A lone tryptophan sits in the loop between the long helices of the target, an ESAT-6-like protein from Paenibacillus. Beyond it runs a largely nonpolar surface bordered by charged side chains, along which a three-helix minibinder of 82 residues was modelled. All structures and changes in binding described here were predicted, not measured.

Target sequence: MSGRIEVSPEELRRAAADIRSGSDYGGELVARMSQIIETLNAEWEGVSQQRFRTEAEETKAQLVNFIQMMNSMEQELMSIAARFAEADGQ

Starting binder sequence: MKRKKRRPKERLLSLLDDIRKFKRFIMRIYKLLEELVDPDTDDRDLRELFYKFFDRSELKTYLNLEPRLEEFLEELEEEEEE

Structure prediction before any mutation:
Amino acid sequence: MSGRIEVSPEELRRAAADIRSGSDYGGELVARMSQIIETLNAEWEGVSQQRFRTEAEETKAQLVNFIQMMNSMEQELMSIAARFAEADGQ
Amino acid sequence: MKRKKRRPKERLLSLLDDIRKFKRFIMRIYKLLEELVDPDTDDRDLRELFYKFFDRSELKTYLNLEPRLEEFLEELEEEEEE
């Protein structure tokens, strides 16, 4: 697949849409992780629970950062697609 | 399925399943970005976009979510057994 000479605006838009869908699903996962963390804090005691909470909060923070990167990528892909579409219009 | 007491096990299993689906979706996005990369392209913005996201070590970190939760699921199961 390397050496592809041109990428269409539609391919760029489709990639952006897929990335947005992934970002939305990631947000739902963050919400579910938060609910699970609070549920386990109420129901599960011990050293293992404390470790899980620490690791889960760190994982959640990393996921939030990745979601922000995906949102930025989606926006840049749409901007590039618009520029490509304008060039094709000639 | 055993239902003698409330357990976080079913919640962890559901979360793990969602993480697996999300991980597969991330891998698909990564592959999609690889297919959009054209080493001969003259477009600077497209090259910089992939440079920004494609070779970042953070992608590898995010793809490691599943094994950490599997370890905790095993620990939870050991606490339920004597």

Each step edited the running best, initially the starting binder, and was compared with it.

## Step 1: Leu59Arg

Leu59Arg, in the binder's third helix, left predicted affinity essentially unchanged. Neither side chain held a steady contact with the target, which probably explains why a charge could replace a nonpolar group. The edit was not kept.

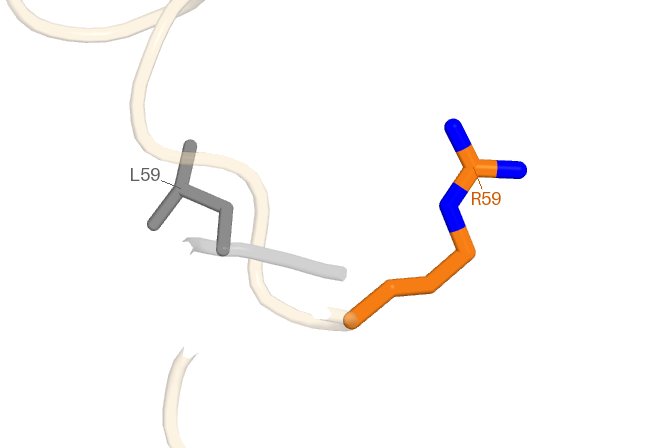
Leu59Arg, with the old binder laid onto the new pose: the old side chain is gray and the new one orange, while target residues, blue in close-ups, are too distant to appear. Throughout, dashed lines are the polar contacts of just the one model drawn; the description keeps to bonds found in a majority of the models.

## Step 2: Glu75Ala

Glu75Ala, further along the third helix, was computed to be neutral. Alanine gave up a salt bridge to the target's Arg51 and made no lasting contact of its own. Ion pairs near solvent often contribute little, because water competes for both charges. Glu75 stayed.

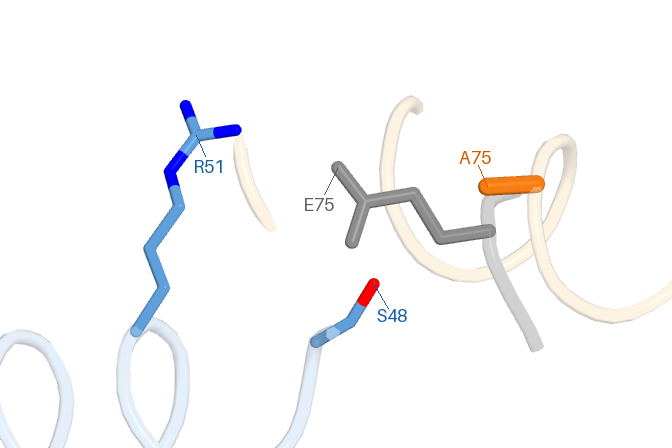
Glu75Ala beside the target's Ser48 and Arg51.

## Step 3: Asp18Gly

With Asp18Gly in the first helix, predicted binding was about as strong as before. Aspartate had hydrogen-bonded to and rested against the target's Tyr25, and formed a salt bridge with its Arg32. Glycine retained only a backbone hydrogen bond to Tyr25, suggesting that the carboxylate was dispensable. The running best stood.

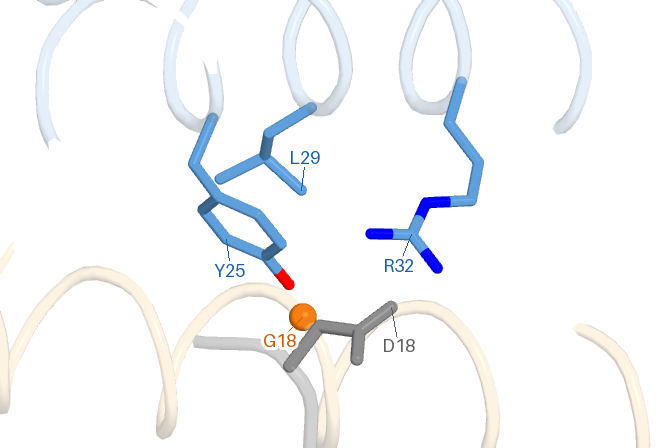
Asp18Gly with the target's Tyr25, Leu29 and Arg32.

## Step 4: Leu12Glu and Asp43Tyr

Leu12Glu in the first helix and Asp43Tyr in the following loop were together computed to be highly unfavorable. Leucine had lain against the target's Phe52, while aspartate had paired with the target's Arg83 and touched Phe84. The variant could not be placed reliably, so its contacts were unknown. Burying a carboxylate beside an aromatic ring was a plausible cause, but the lost salt bridge could also have mattered. Both edits were discarded.

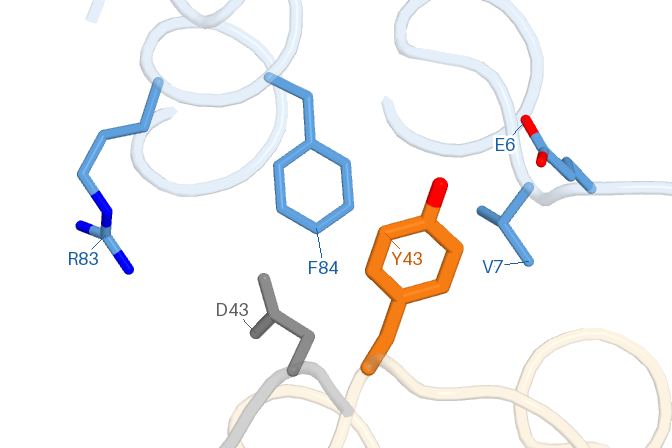
Asp43Tyr with the target's Glu6, Val7, Arg83 and Phe84.

## Step 5: Arg11Thr

Arg11Thr, in the first helix, made no appreciable difference to predicted affinity. Arginine had leaned on the target's Ile36 and Thr39; threonine reached Ile36 and Leu40. Its methyl group may have substituted for the nonpolar stem of arginine. The edit was not adopted.

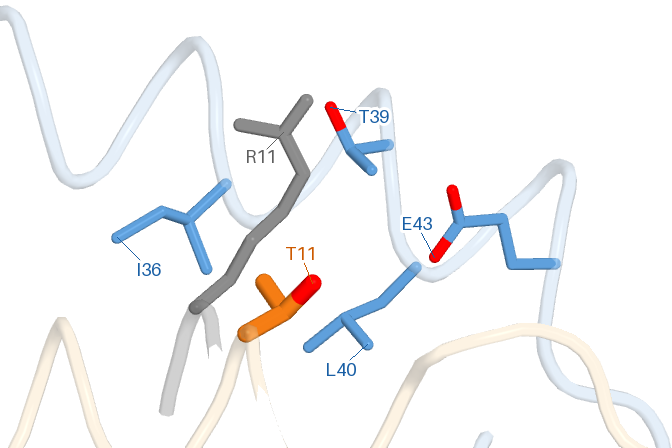
Arg11Thr near the target's Ile36, Thr39, Leu40 and Glu43.

## Step 6: Tyr62Leu

Predicted affinity rose with Tyr62Leu, in the third helix. Tyrosine had contacted the target's Gln62 and Phe66, whereas leucine met its Leu63. Elsewhere, the binder's Pro8 gained contact with the target's Glu43, and the binder's Ile26 with Met70. The smaller aliphatic side chain may have let the helices settle more closely onto the target. This design became the running best.

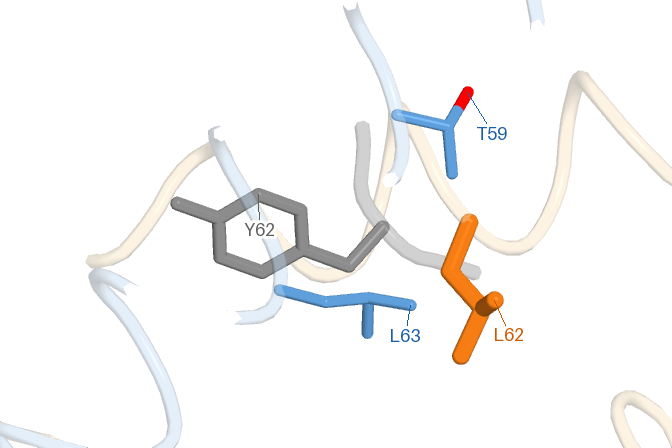
Tyr62Leu with the target's Thr59 and Leu63, the old binder laid onto the new pose.

## Step 7: Asp18Phe

Asp18Phe, in the first helix, was expected to reduce affinity. The ring touched the target's Leu29 and Arg32 but could not keep the salt bridge to Arg32, and the binder's Pro8, Ile26 and Leu36 each lost a partner. Since glycine had been tolerated here, the ring's bulk seemed a likelier cause than the missing charge. Aspartate was retained.

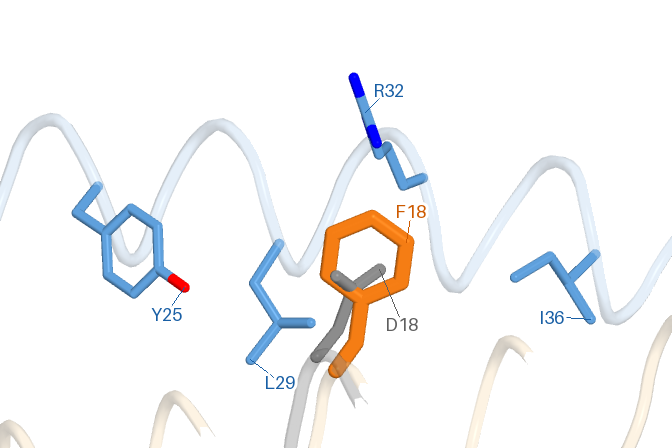
Asp18Phe among the target's Tyr25, Leu29, Arg32 and Ile36.

## Step 8: Asp45Lys

Asp45Lys, a charge reversal in the second helix, was computed to have little effect. Aspartate had contacted the target's Ile80 and formed a salt bridge with Arg83, which lysine only grazed. The flexible lysine could presumably turn its charge toward water. The edit was set aside.

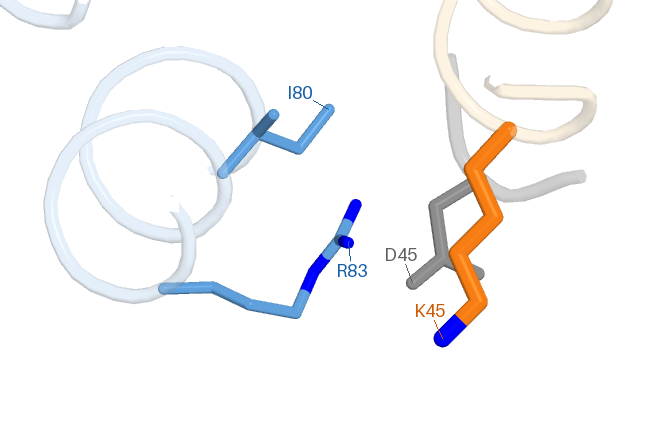
Asp45Lys beside the target's Ile80 and Arg83.

## Step 9: Asp18Phe and Phe53Trp

When Asp18Phe was combined with Phe53Trp in the second helix, predicted binding was weaker. Phe18 lay against the target's Tyr25 and Arg32, again without a salt bridge. Trp53 preserved contacts with the target's Phe66, Met69 and Met73 and added Met70, but the binder's Arg11, Leu15 and Phe72 each lost a contact. Asp18Phe had been unfavorable alone, so tryptophan could be said only not to have rescued it. Neither was kept.

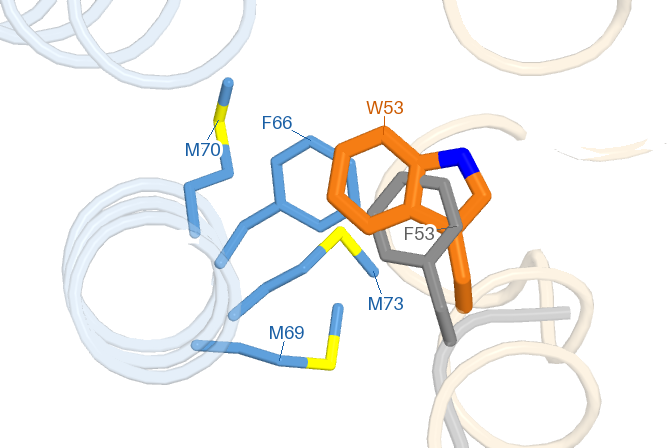
Phe53Trp with the target's Phe66, Met69, Met70 and Met73.

## Step 10: Glu58Asp and Leu69Arg

Predicted affinity fell steeply with Glu58Asp and Leu69Arg, both in the third helix. Glutamate had rested on the target's Gln62 and Phe66, and leucine on its Phe52. No dependable binding arrangement emerged for the variant. As in step 4, a leucine facing Phe52 had become charged, suggesting that this patch needed nonpolar partners, although neither leucine was edited alone. The pair was rejected.

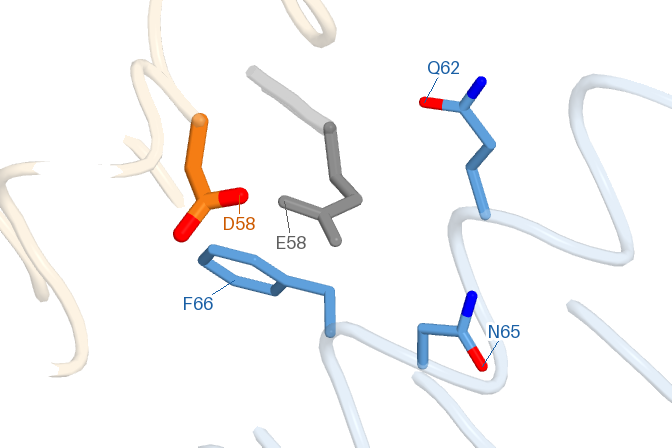
Glu58Asp with the target's Gln62, Asn65 and Phe66, the variant laid onto the earlier design's pose.

## Step 11: Asp40Tyr and Glu58Met

Asp40Tyr in the first loop and Glu58Met in the third helix left predicted binding much the same. Aspartate had had no regular partner, and tyrosine merely brushed the target's Arg4. Methionine kept the contact with the target's Phe66 and exchanged Gln62 for Leu63, so position 58 did not appear to require a charge. The running best was unchanged.

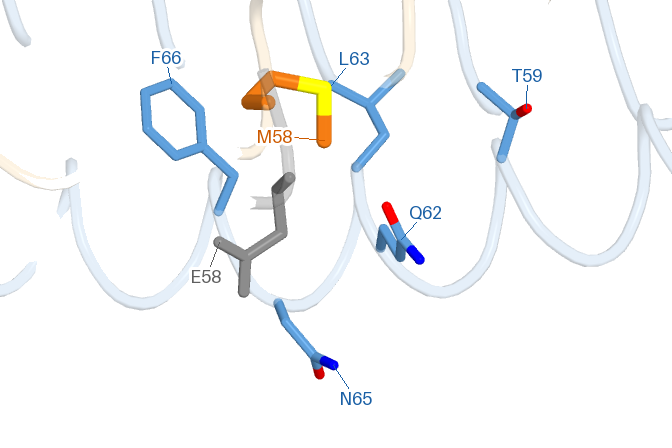
Glu58Met among the target's Thr59, Gln62, Leu63, Asn65 and Phe66.

## Step 12: Arg7Gly

Arg7Gly, near the start of the first helix, was computed to be neither favorable nor unfavorable. It removed a contact with the target's Glu43, which, lying at the interface's edge, probably contributed little. Arginine remained.

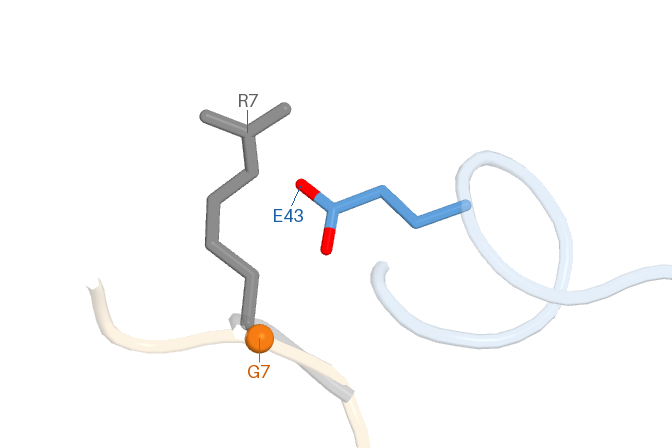
Arg7Gly near the target's Glu43.

## Step 13: Ile26Val and Glu75Trp

Ile26Val in the first helix and Glu75Trp in the third were jointly expected to reduce affinity. The shorter valine still touched the target's Phe66 but no longer reached Met70. Tryptophan lay against the target's Ser48 and Arg51, replacing a hydrogen bond and a salt bridge. The binder's Leu12 and Leu15 also lost the target's Trp44 and Phe52, respectively. Given the earlier tolerance of Glu75Ala, disturbed packing from either edit was a likelier explanation than lost polar bonds. Both were dropped.

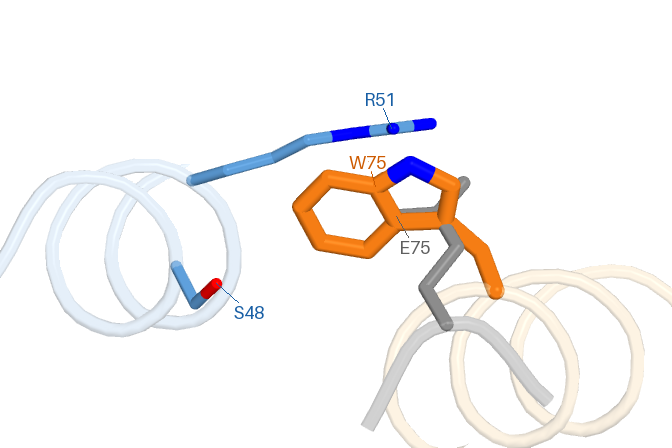
Glu75Trp with the target's Ser48 and Arg51, the old binder laid onto the new pose.

## Step 14: Arg56Leu and Glu79Gln

Predicted affinity held level with Arg56Leu in the second loop and Glu79Gln in the third helix. Leucine covered the target's Phe66 and Met69 as arginine had, implying that a hydrocarbon surface sufficed. Position 79 traded a glancing contact with the target's Trp44 for one with Ser48. Neither edit was carried forward.

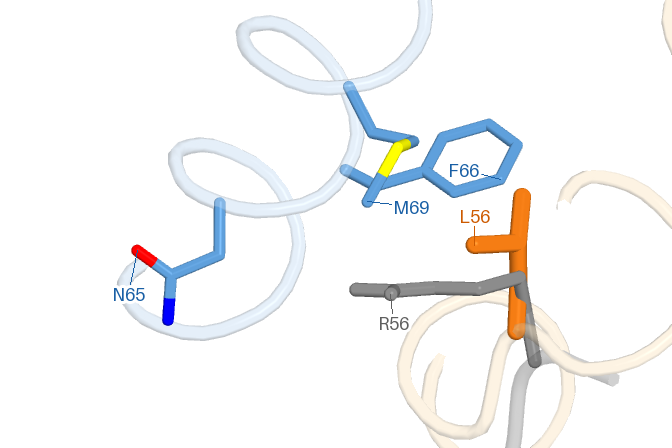
Arg56Leu beside the target's Asn65, Phe66 and Met69.

## Step 15: Pro39Arg

Pro39Arg, at the end of the first helix, was expected to enhance affinity. Proline had made no persistent contact. Arginine formed a salt bridge with the target's Glu11 and a hydrogen bond to the backbone of Glu6. Its length and positive charge apparently recruited the target's N-terminal segment, and removing proline may also have eased the helix. This became the running best.

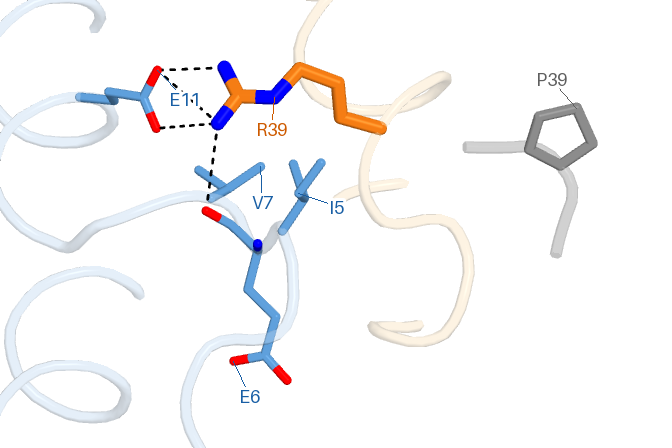
Pro39Arg with the target's Ile5, Glu6, Val7 and Glu11, the old binder laid onto the new pose.

## Step 16: Phe22Gln

Phe22Gln, midway along the first helix, was computed to be unfavorable. The ring had nestled among the target's Tyr25, Gly26, Leu29, Leu63, Phe66 and Met70, spanning its helices. Glutamine kept Tyr25 and Leu29 and hydrogen-bonded to the backbone of the target's Gly22 and Gly26, but lost Leu63, Phe66 and Met70. The new bonds apparently could not repay the loss of buried nonpolar surface. Phenylalanine stayed.

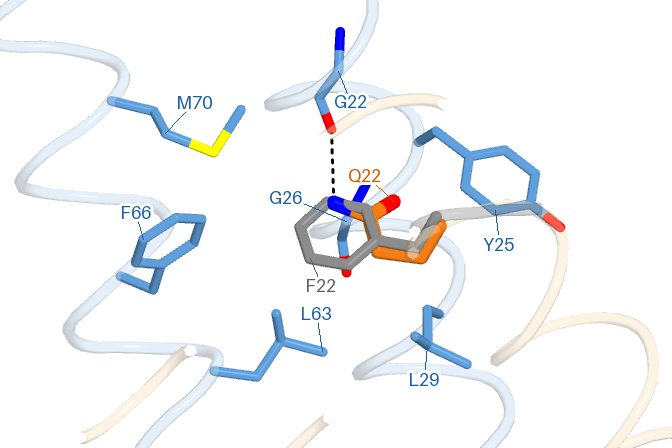
Phe22Gln among the target's Gly22, Tyr25, Gly26, Leu29, Leu63, Phe66 and Met70.

## Step 17: Ile29Thr and Leu59Pro

Ile29Thr in the first helix and Leu59Pro in the third gave weaker predicted binding. Threonine kept contact with the target's Ile19 but lost its Asp18, and proline gave up the contact that Leu59 had by then made with the target's Phe66. Arginine had been tolerated at position 59 in the starting binder, so helix distortion by proline was one possible cause; threonine's smaller, more polar side chain was another. Neither edit was retained.

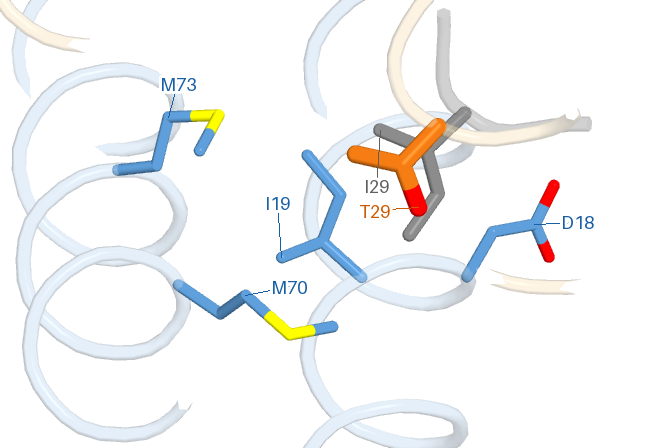
Ile29Thr with the target's Asp18, Ile19, Met70 and Met73.

## Step 18: Asp42Lys

Asp42Lys, in the first loop, scarcely moved predicted affinity. Neither residue engaged the target consistently, so the reversed charge was probably accommodated by solvent. The edit was not kept.

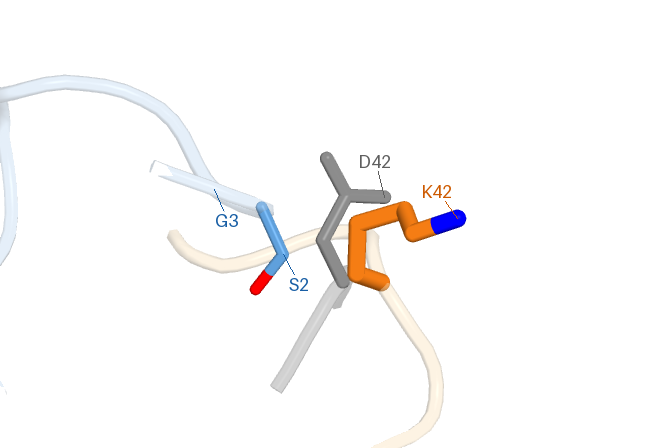
Asp42Lys near the target's Ser2 and Gly3.

## Step 19: Leu49Ala and Phe50Leu

Predicted binding was stronger with Leu49Ala and Phe50Leu, neighbors in the second helix. Leu49 had contacted the target's Met73, Glu76 and Leu77; alanine kept only Glu76. Leu50 lightly touched Met73 and Leu77, where phenylalanine had had no stable partner. Meanwhile, the binder's Leu46 gained the target's Val7 and Ile80, and the binder's Arg39 also reached Val7. Reduced bulk may have allowed a closer fit nearby, though neither edit could be credited separately. Both were kept.

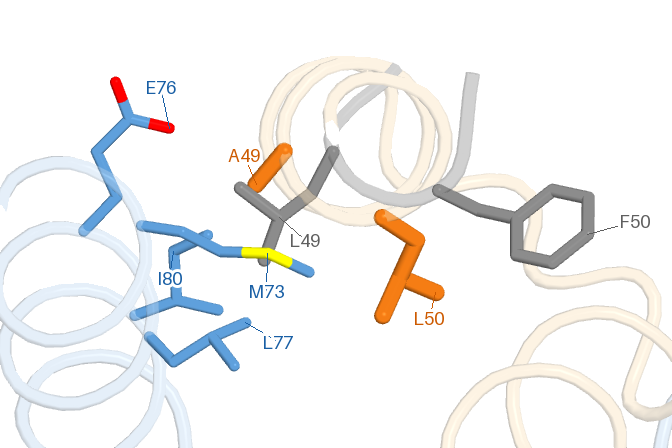
Leu49Ala and Phe50Leu with the target's Met73, Glu76, Leu77 and Ile80.

## The resulting design and its interface

The overall best design carried Pro39Arg, Leu49Ala, Phe50Leu and Tyr62Leu. Its interface was modelled with confidence, and its predicted binding was far stronger than the starting binder's.

Final binder sequence: MKRKKRRPKERLLSLLDDIRKFKRFIMRIYKLLEELVDRDTDDRDLREALYKFFDRSELKTLLNLEPRLEEFLEELEEEEEE

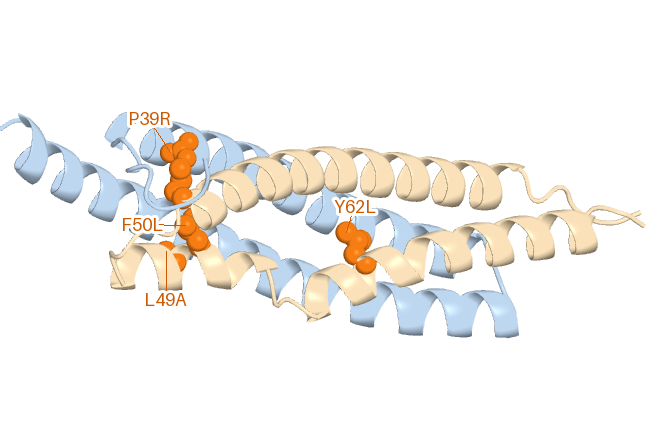
The whole final complex, with the target pale blue, the binder pale orange and side chains differing from the start shown as orange spheres.

The predictions favored a continuous nonpolar core. The clearest requirement was a large hydrophobic side chain at binder position 22, where phenylalanine bridged the target's Tyr25, Leu29, Leu63 and Phe66. The binder's Ile26 and Phe53 extended this core over the target's Phe66, Met69, Met70 and Met73. The binder's Leu12, Leu15, Leu69 and Phe72 surrounded the target's Phe52, and Leu76 met the target's Trp44, although these positions were not examined singly.

Beside the core, the predictions favored modest size: leucine over tyrosine at binder position 62, and alanine with leucine at 49 and 50. At position 39 they favored arginine, within reach of the target's Glu11 and N-terminal segment, whereas the salt bridges from binder positions 18, 45 and 75 were individually dispensable.

The computed outcomes argued against a polar side chain at binder position 22 and a bulky ring at 18. On the less certain evidence of paired edits, they also argued against shrinking Ile26 or Ile29, placing tryptophan at 75 or proline at 59, and, above all, putting a charge at 12 or 69, against the target's Phe52.